Engineer: The target is a transporter from Pseudomonadota, possibly just one domain of it.

Target sequence: MIGDANGTIEMNVGTANTLTIPPNSSVAFPISTVINFTQLGAGQTTVTAGVGVTLRNRNGLKTAGQYAMGTLYKRGTDEWVVGGDVSP

Starting nanobody sequence: QVQLQESGGGLVQAGGSLRLSCAASERTSGIIFMGWFRQAPGREREFLAQISRSGSSTYYAESVKDRTTISRDNAKNTVYLEMNNLNADDTGIYFCAATRFLGDYPGSFFQYWGQGTQVTVSS

Here is the predicted structure of the unmutated complex.
């Protein structure tokens, strides 16, 4: 288990960009998977659902600014929750 | 989780070539791209190249595309970087990386990183 470091998605892009959450049929992450993301570049990232994916969010799906951090949580086969430093 | 190990770094003469290898753990299910980055002292980490899981799609940073080749051997879960005509500006730590996420641009959204291998270009 020592070698099982979490992978944080680093978005180092200077212009507006999109992080697409894949359907289970494309990438079968285990249910309860938690993936962090961080906007390193100046460009705002919008989290977007792949085909057939349902995204749940409270505060929006766009990173709130440079160095904003957030989390993707796989709750069901094609259902993810997005949280953290995000905005509408 | 994906574990990545680089090898092939070291001292290289200017005008010469580097050939790096990156071995990935057998836990590569769902990886859609593997790639190479580098970081020179005092500079930000720079994308060099990436290759799809099948090896059919390759992408290169404009600054190095004319002297760089990325390839892979799927039987060995290994990705290779070859770069020719080296100069002092190529000195730095070279990182292998991988991702399960599709980004809008090559080199974006990488998740997993190796420890890096030092390449030093001497005159």
């Amino acid at each position: 288990m020592i070698g099982d470091a979490n992978g944080t998605i680093e978005m180092n892009v200077g212009t507006a960009n999109t992080l697409t959450i894949p359907p289970n049929s494309s990438v079968a992450f285990p249910i309860s998977t938690v993936i962090n993301f961080t906007q390193l570049g100046a460009g705002q990232t919008t989290v977007t659902a792949g085909v057939g994916v349902t995204l749940r969010n409270r505060n929006g799906l766009k990173t709130a600014g440079q160095y904003a951090m957030g989390t993707l949580y796989k709750r069901g086969t094609d259902e993810w929750v997005v949280g953290g430093d995000v905005s509408p | 989780q994906v574990q990545l190990q680089e090898s092939g770094g070291g001292l290289v003469q200017a005008g010469g070539s580097l050939r790096l290898s990156c071995a990935a753990s057998e836990r590569t299910s769902g990886i859609i791209f593997m790639g190479w980055f580098r970081q020179a002292p005092g500079r930000e980490r720079e994308f060099l190249a990436q290759i799809s899981r099948s090896g059919s799609s390759t992408y290169y940073a404009e600054s190095v595309k004319d002297r760089t080749t990325i390839s892979r051997d799927n039987a060995k879960n290994t990705v290779y970087l070859e770069m020719n005509n080296l100069n002092a500006d190529d000195t730095g730590i070279y990182f292998c990386a991988a991702t399960r996420f599709l980004g809008d641009y090559p080199g974006s959204f990488f998740q997993y990183w190796g420890q890096g291998t030092q390449v030093t270009v001497s005159s």

Analyst: Every structure and binding outcome here is computed, with predicted interfaces standing in for measurements.

Engineer: Numbering sequentially along each chain, take G30Y in the nanobody's CDR1. Gly30 only grazes the target's Val27. What happens?

Analyst: The mutant underperforms the starting design in silico and has no reliable binding mode. Tyrosine may be too bulky there, though such a faint original contact explains little.

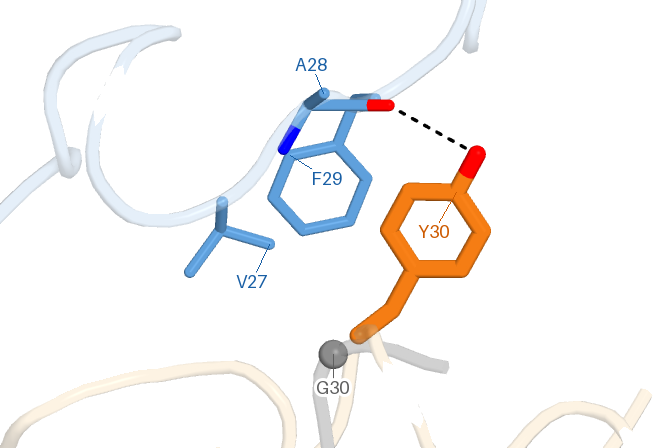
G30Y near the target's Val27 and Phe29, with the old side chain gray, the new one orange and target residues blue. These views use one predicted model apiece and draw its polar contacts as dashes; some don't hold up in repeat predictions, and the text doesn't count them.

Engineer: What about F101P in CDR3? Phe101 lies against the target's Ile9, Leu19, Pro22, Phe29, Ile35 and Leu72.

Analyst: Predicted affinity decreases, and the placement becomes uncertain. Proline probably cannot cover that hydrophobic patch, and it also constrains the loop's backbone.

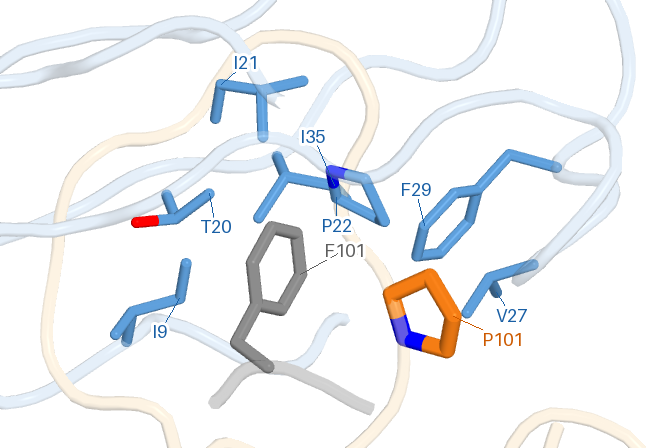
F101P laid onto the earlier pose, near the target's Ile9, Pro22, Phe29 and Ile35.

Engineer: And F101L, on the same patch?

Analyst: Predicted affinity is about level, so the starting design stays. Leucine keeps the target's Ile9, Leu19, Phe29 and Ile35 but misses Pro22 and Leu72. Nearby, the binder gains backbone hydrogen bonds to the target's Thr18 and Thr20 and loses bonds to Thr15 and Glu10. A sizable aliphatic side chain seems an adequate substitute.

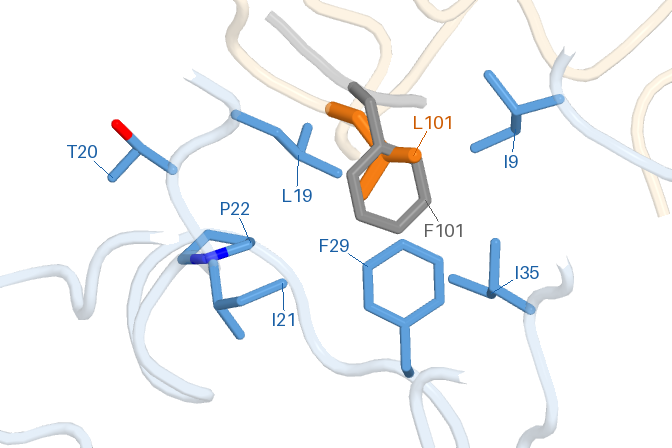
F101L among the target's Ile9, Leu19, Pro22, Phe29 and Ile35.

Engineer: F110I changes a CDR3 residue whose contact is a backbone hydrogen bond with the target's Glu10. How does it fare?

Analyst: It is favored by the calculation and becomes the best design so far. Ile110 keeps that bond, and the binder's framework Trp113 gains one to Glu10, although Phe109 loses its own and Asp104 stops resting against the target's Thr18. Isoleucine suits extended backbones, which may help it pair with this target strand.

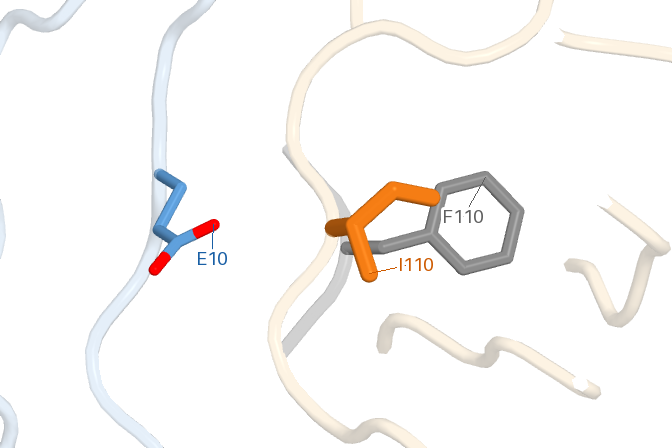
F110I beside the target's Glu10.

Engineer: Building on F110I, take G30K with F109N. Gly30 skims the target's Val27, while Phe109 in CDR3 covers its Ile9, Met11, Asn17, Thr18 and Leu19.

Analyst: Predicted affinity decreases sharply, with no dependable model of the complex. Asparagine may suit that partly hydrophobic surface poorly, but the lysine could also be responsible.

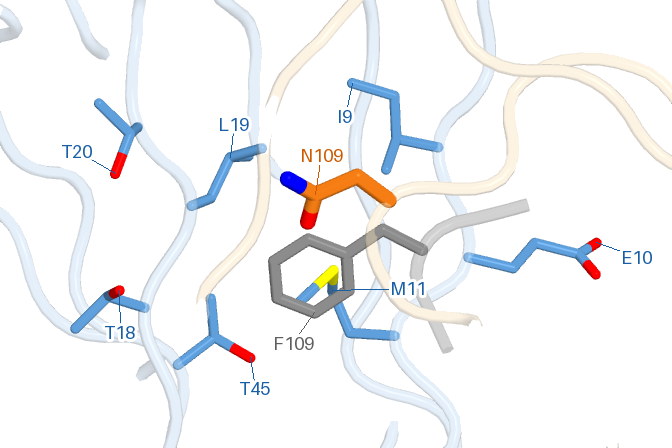
F109N near the target's Ile9, Met11, Thr18 and Leu19.

Engineer: What if F109W alone puts a larger ring on that surface?

Analyst: That is expected to hurt. The nanobody no longer has a clear placement, perhaps because the indole crowds the loop against the target's strands.

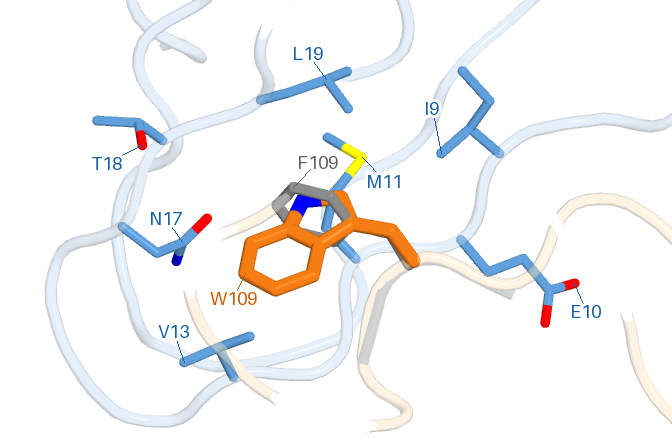
F109W near the target's Ile9, Met11, Asn17 and Leu19.

Engineer: In CDR3, Asp104 touches the target's Asn17 and hydrogen-bonds to the backbone of its Thr18. What does D104L do?

Analyst: It is strongly disfavored, and the predicted complex is unreliable. Leucine's side chain cannot hydrogen-bond, a likely drawback beside exposed target backbone.

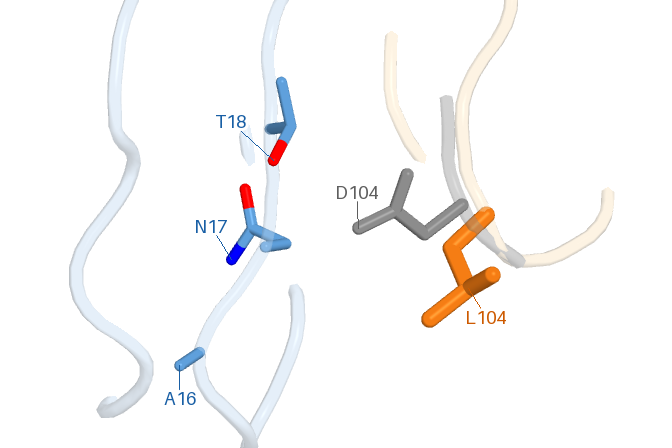
D104L beside the target's Ala16, Asn17 and Thr18.

Engineer: How about F109T, replacing the ring that spans the target's Ile9, Met11 and Asn17 through Leu19?

Analyst: The mutant underperforms badly in silico, without a trustworthy binding mode. Threonine's hydroxyl or its branching next to the backbone might fit poorly here.

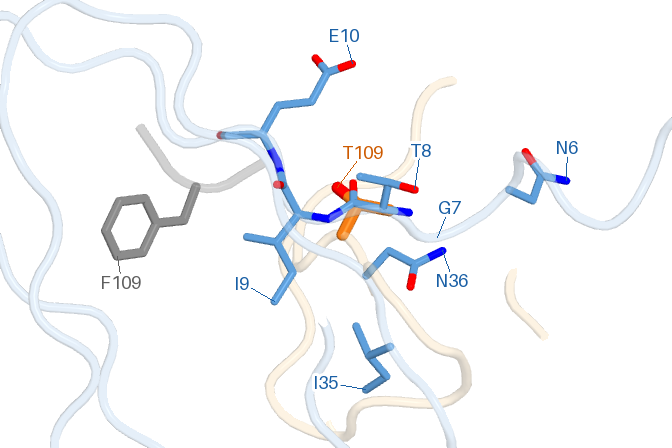
F109T laid onto the earlier pose, near the target's Thr8, Ile9 and Glu10.

Engineer: D104Q puts an amide where aspartate meets the target's Asn17 and Thr18. What is the result?

Analyst: It is computed to be unfavorable. Gln104 still touches Asn17 and bonds to the Thr18 backbone, so the contacts don't explain the decline. Its extra length may be a cost.

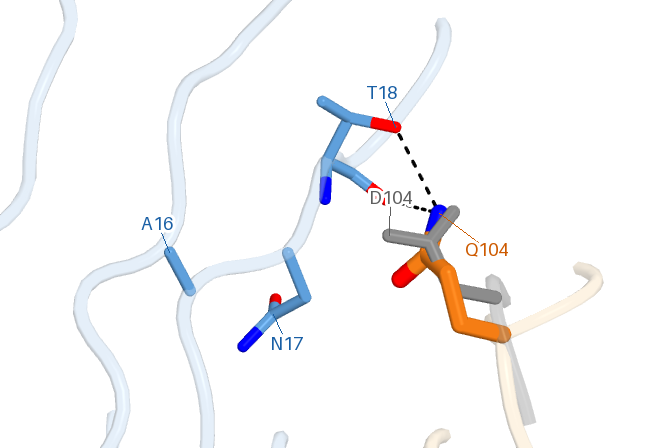
D104Q beside the target's Ala16, Asn17 and Thr18.

Engineer: Consider F101H with I110V. Phe101 fills the hydrophobic patch around the target's Leu19 and Phe29, and Ile110 pairs with the Glu10 backbone.

Analyst: Predicted affinity decreases greatly, leaving the arrangement unresolved. I suspect the polar histidine on that patch, but neither mutation is isolated.

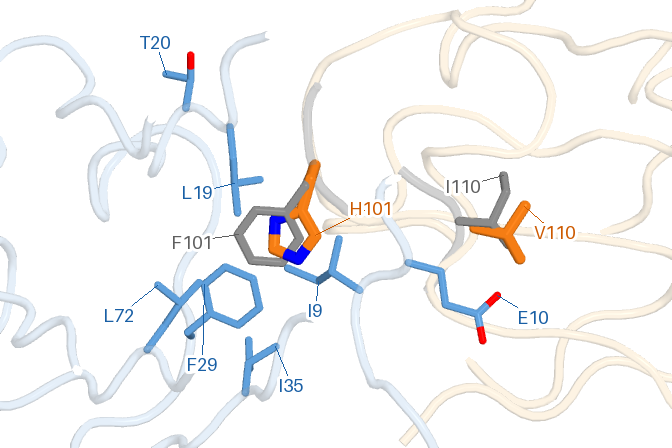
F101H and I110V laid onto the earlier pose, near the target's Ile9, Glu10, Leu19 and Phe29.

Engineer: And F101N by itself, against those hydrophobic target residues?

Analyst: The calculation heavily disfavors it and finds no convincing placement. A small amide probably leaves the patch poorly covered and lacks partners there. That fits leucine being tolerated while proline is not.

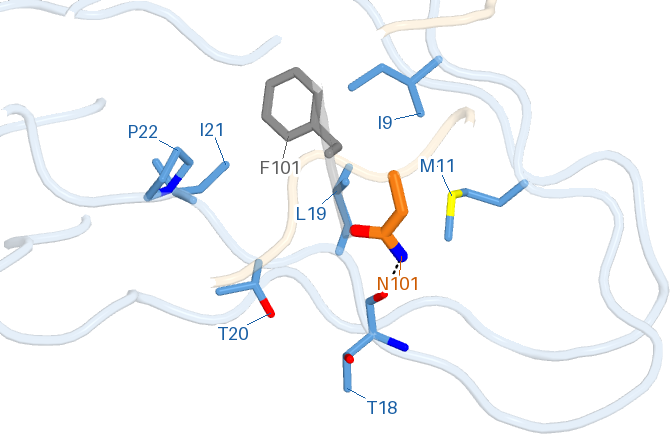
F101N near the target's Ile9, Leu19, Ile21 and Pro22.

Engineer: What of D104S with I110H? Asp104 bonds to the target's Thr18 backbone, and Ile110 to its Glu10 backbone.

Analyst: The pair is expected to hurt a great deal, and the binding mode is uncertain. Both contact sites change at once, so I cannot assign the loss to either mutation.

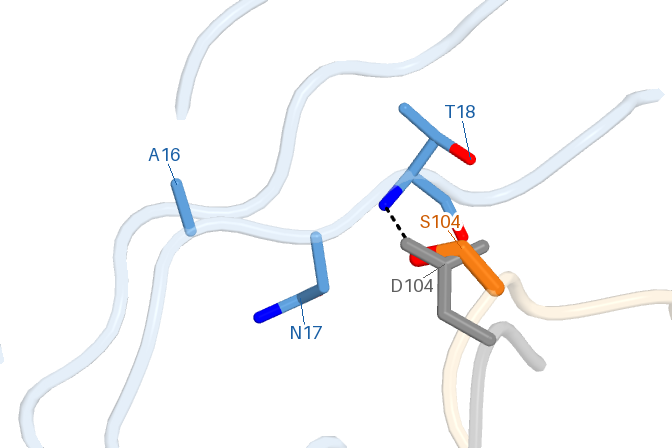
D104S beside the target's Ala16, Asn17 and Thr18.

Engineer: Take F109V with Q111T. Phe109 lies across the target's Met11, Leu19 and their neighbors. Gln111, also in CDR3, touches its Gly7 and Ile9 and bonds to the Gly7 backbone.

Analyst: This mutant underperforms by a wide margin in silico and cannot be placed reliably. Valine branches like the threonine tried at 109, which may matter, but shortening Gln111 could also cost its hydrogen bond.

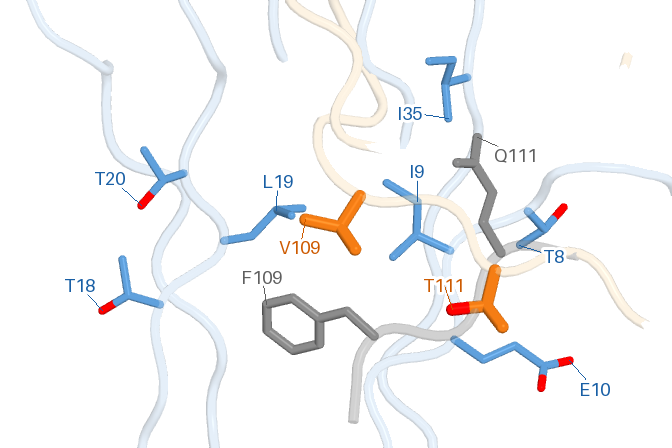
F109V and Q111T laid onto the earlier pose, near the target's Thr8, Ile9, Glu10 and Leu19.

Engineer: F109A leaves just a methyl group where the ring meets the target's Ile9, Met11, Asn17, Thr18 and Leu19. How does that compare?

Analyst: Predicted affinity increases greatly, making this the best design so far, with F110I retained. Of those contacts Ala109 keeps only Met11, but it gains a backbone hydrogen bond with Glu10. The binder's Leu102 and Asp104 form backbone bonds with the target's Thr20 and Thr18, and Phe101 reaches its Ile21, though Gln111 leaves Ile9. I infer that a tiny side chain lets CDR3 settle against the strands, which asparagine, threonine, valine and tryptophan may not allow.

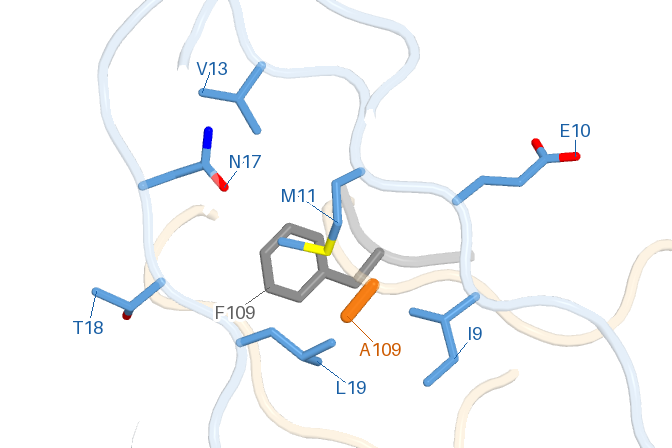
F109A near the target's Ile9, Glu10, Met11 and Leu19.

Engineer: On that background, take D104S with S108G. Asp104 now touches the target's Asn17 and bonds to both the backbone and side chain of Thr18. Ser108, in CDR3, brushes its Glu10, Met11 and Val13.

Analyst: The mutant outperforms its parent in silico, and both mutations join the best design so far. Ser104 keeps the bonds to the Thr18 backbone but gives up Asn17 and the bond to Thr18's side chain. Gly108 remains peripheral, now also grazing the target's Asn12, and Ala109 loses its Glu10 bond. The contacts don't explain the gain. Smaller residues may ease the loop's fit, but neither earns credit alone.

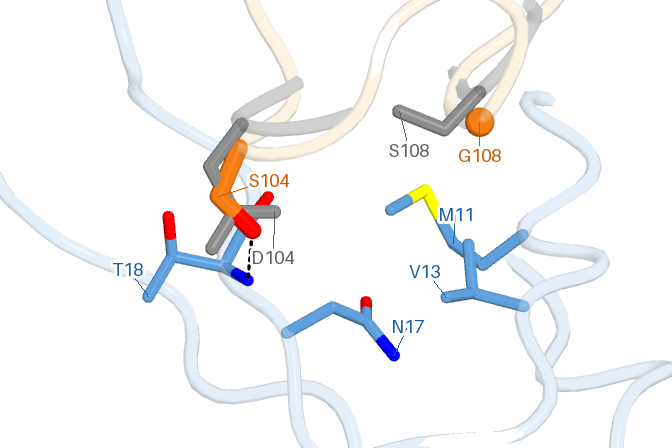
D104S and S108G near the target's Met11, Val13, Asn17 and Thr18.

Engineer: Tyr112, at the end of CDR3, rests against the target's Gly7. What does Y112F do?

Analyst: The calculation is essentially indifferent, so tyrosine stays. Phe112 makes the same contact, suggesting the hydroxyl contributes little.

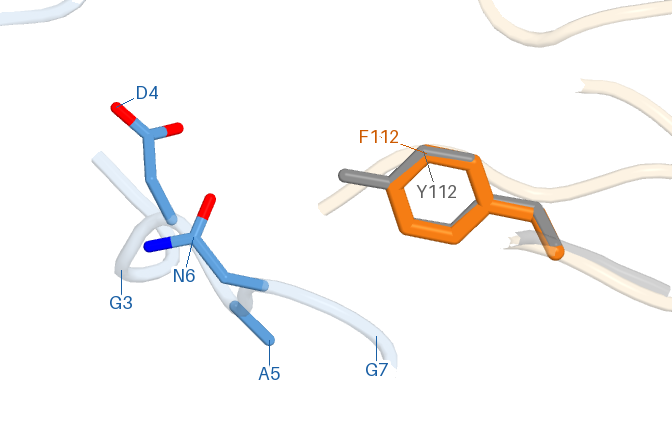
Y112F beside the target's Asn6 and Gly7.

Engineer: What about S104L with G108L? Ser104 bonds to the target's Thr18, and Gly108 lightly contacts its Glu10 through Val13.

Analyst: Together they are computed to be highly unfavorable, with no credible binding mode. Leucine at 104 already fares poorly alone in an earlier background, so it may suffice to explain this. The effect at 108 is unclear.

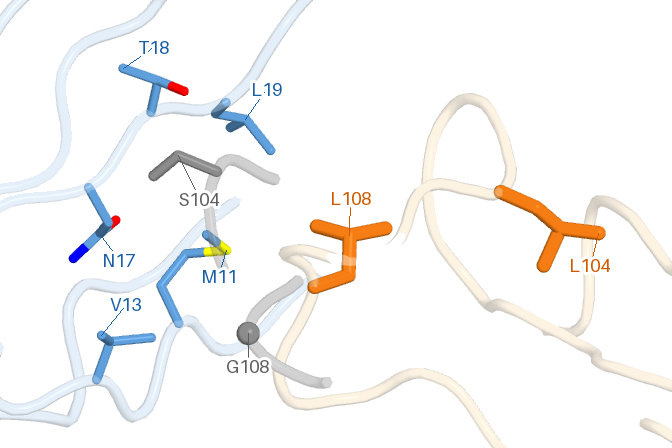
S104L and G108L near the target's Met11, Val13, Asn17 and Thr18.

Engineer: And S104F alone, at that Thr18 contact?

Analyst: Predicted affinity decreases steeply, and the placement is again doubtful. Like leucine, phenylalanine offers bulk without a hydrogen-bonding group, which probably disrupts the close approach to the target's strand.

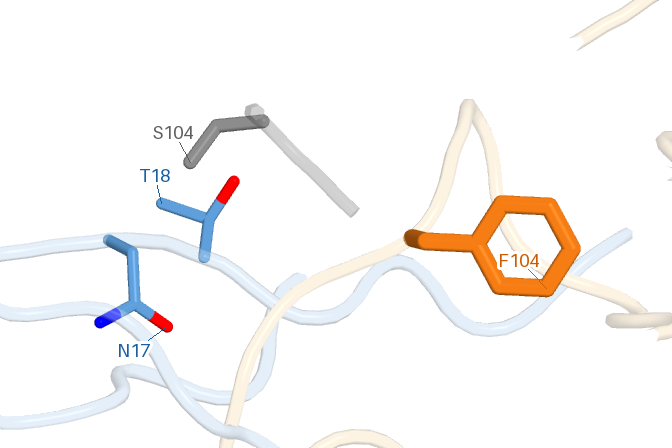
S104F laid onto the earlier pose, beside the target's Asn17 and Thr18.

Engineer: How does L102V fare with Y112F? Leu102 in CDR3 pairs with the target's Thr20 backbone, and Tyr112 touches its Gly7.

Analyst: Predicted affinity hardly moves, and neither mutation is kept. Val102 preserves the backbone bond, which plausibly needs no particular side chain. Phe112 adds contact with the target's Asn6, the binder's Gln111 shifts its hydrogen bond from Gly7 to Asn6, and Ala109 loses touch with Met11.

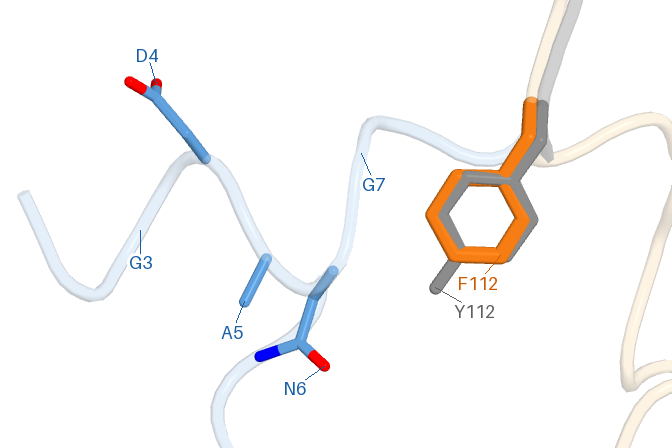
Y112F near the target's Ala5, Asn6 and Gly7.

Engineer: Which design comes out best overall?

Analyst: The one carrying D104S, S108G, F109A and F110I. It far outperforms the starting design in silico, and its interface is predicted with confidence.

Final sequence: QVQLQESGGGLVQAGGSLRLSCAASERTSGIIFMGWFRQAPGREREFLAQISRSGSSTYYAESVKDRTTISRDNAKNTVYLEMNNLNADDTGIYFCAATRFLGSYPGGAIQYWGQGTQVTVSS

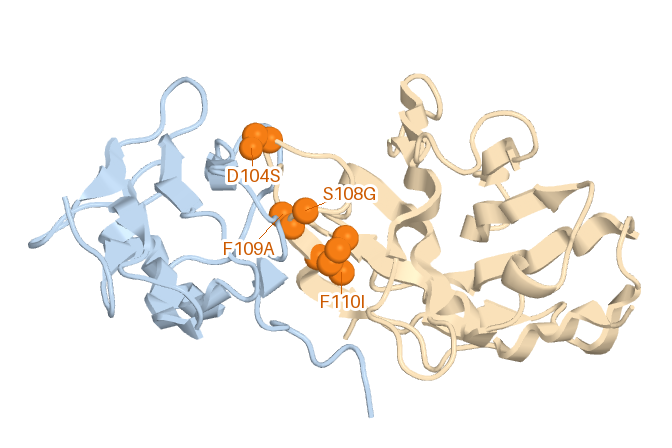
The whole final complex, with the target pale blue, the binder pale orange and side chains that differ from the start as orange spheres.

Engineer: So what does this target want from a binder?

Analyst: The predictions favor a CDR3 that combines a hydrophobic anchor with backbone pairing. Binder position 101 needs a sizable nonpolar side chain, phenylalanine or leucine, for the patch around the target's Ile9, Leu19, Phe29 and Ile35. The backbones of binder residues 102, 104 and 110 pair with the target's Thr20, Thr18 and Glu10. Leucine or valine serves at 102, and isoleucine is preferred over phenylalanine at 110.

Alanine is favored at 109, and a short polar residue at 104, with serine and Gly108 supported only as a pair. Around this core, the binder's Arg100, Tyr105, Gln111 and Trp113 hydrogen-bond to the target's Asn6, Thr15, Gly7 and Glu10, and either tyrosine or phenylalanine works at 112.

The calculations argue against proline or polar residues at 101, long or bulky hydrophobic side chains at 104, tryptophan or threonine at 109, and tyrosine at 30. A side chain with many contacts can still be worth trimming if that lets the backbone pair with the target's strands.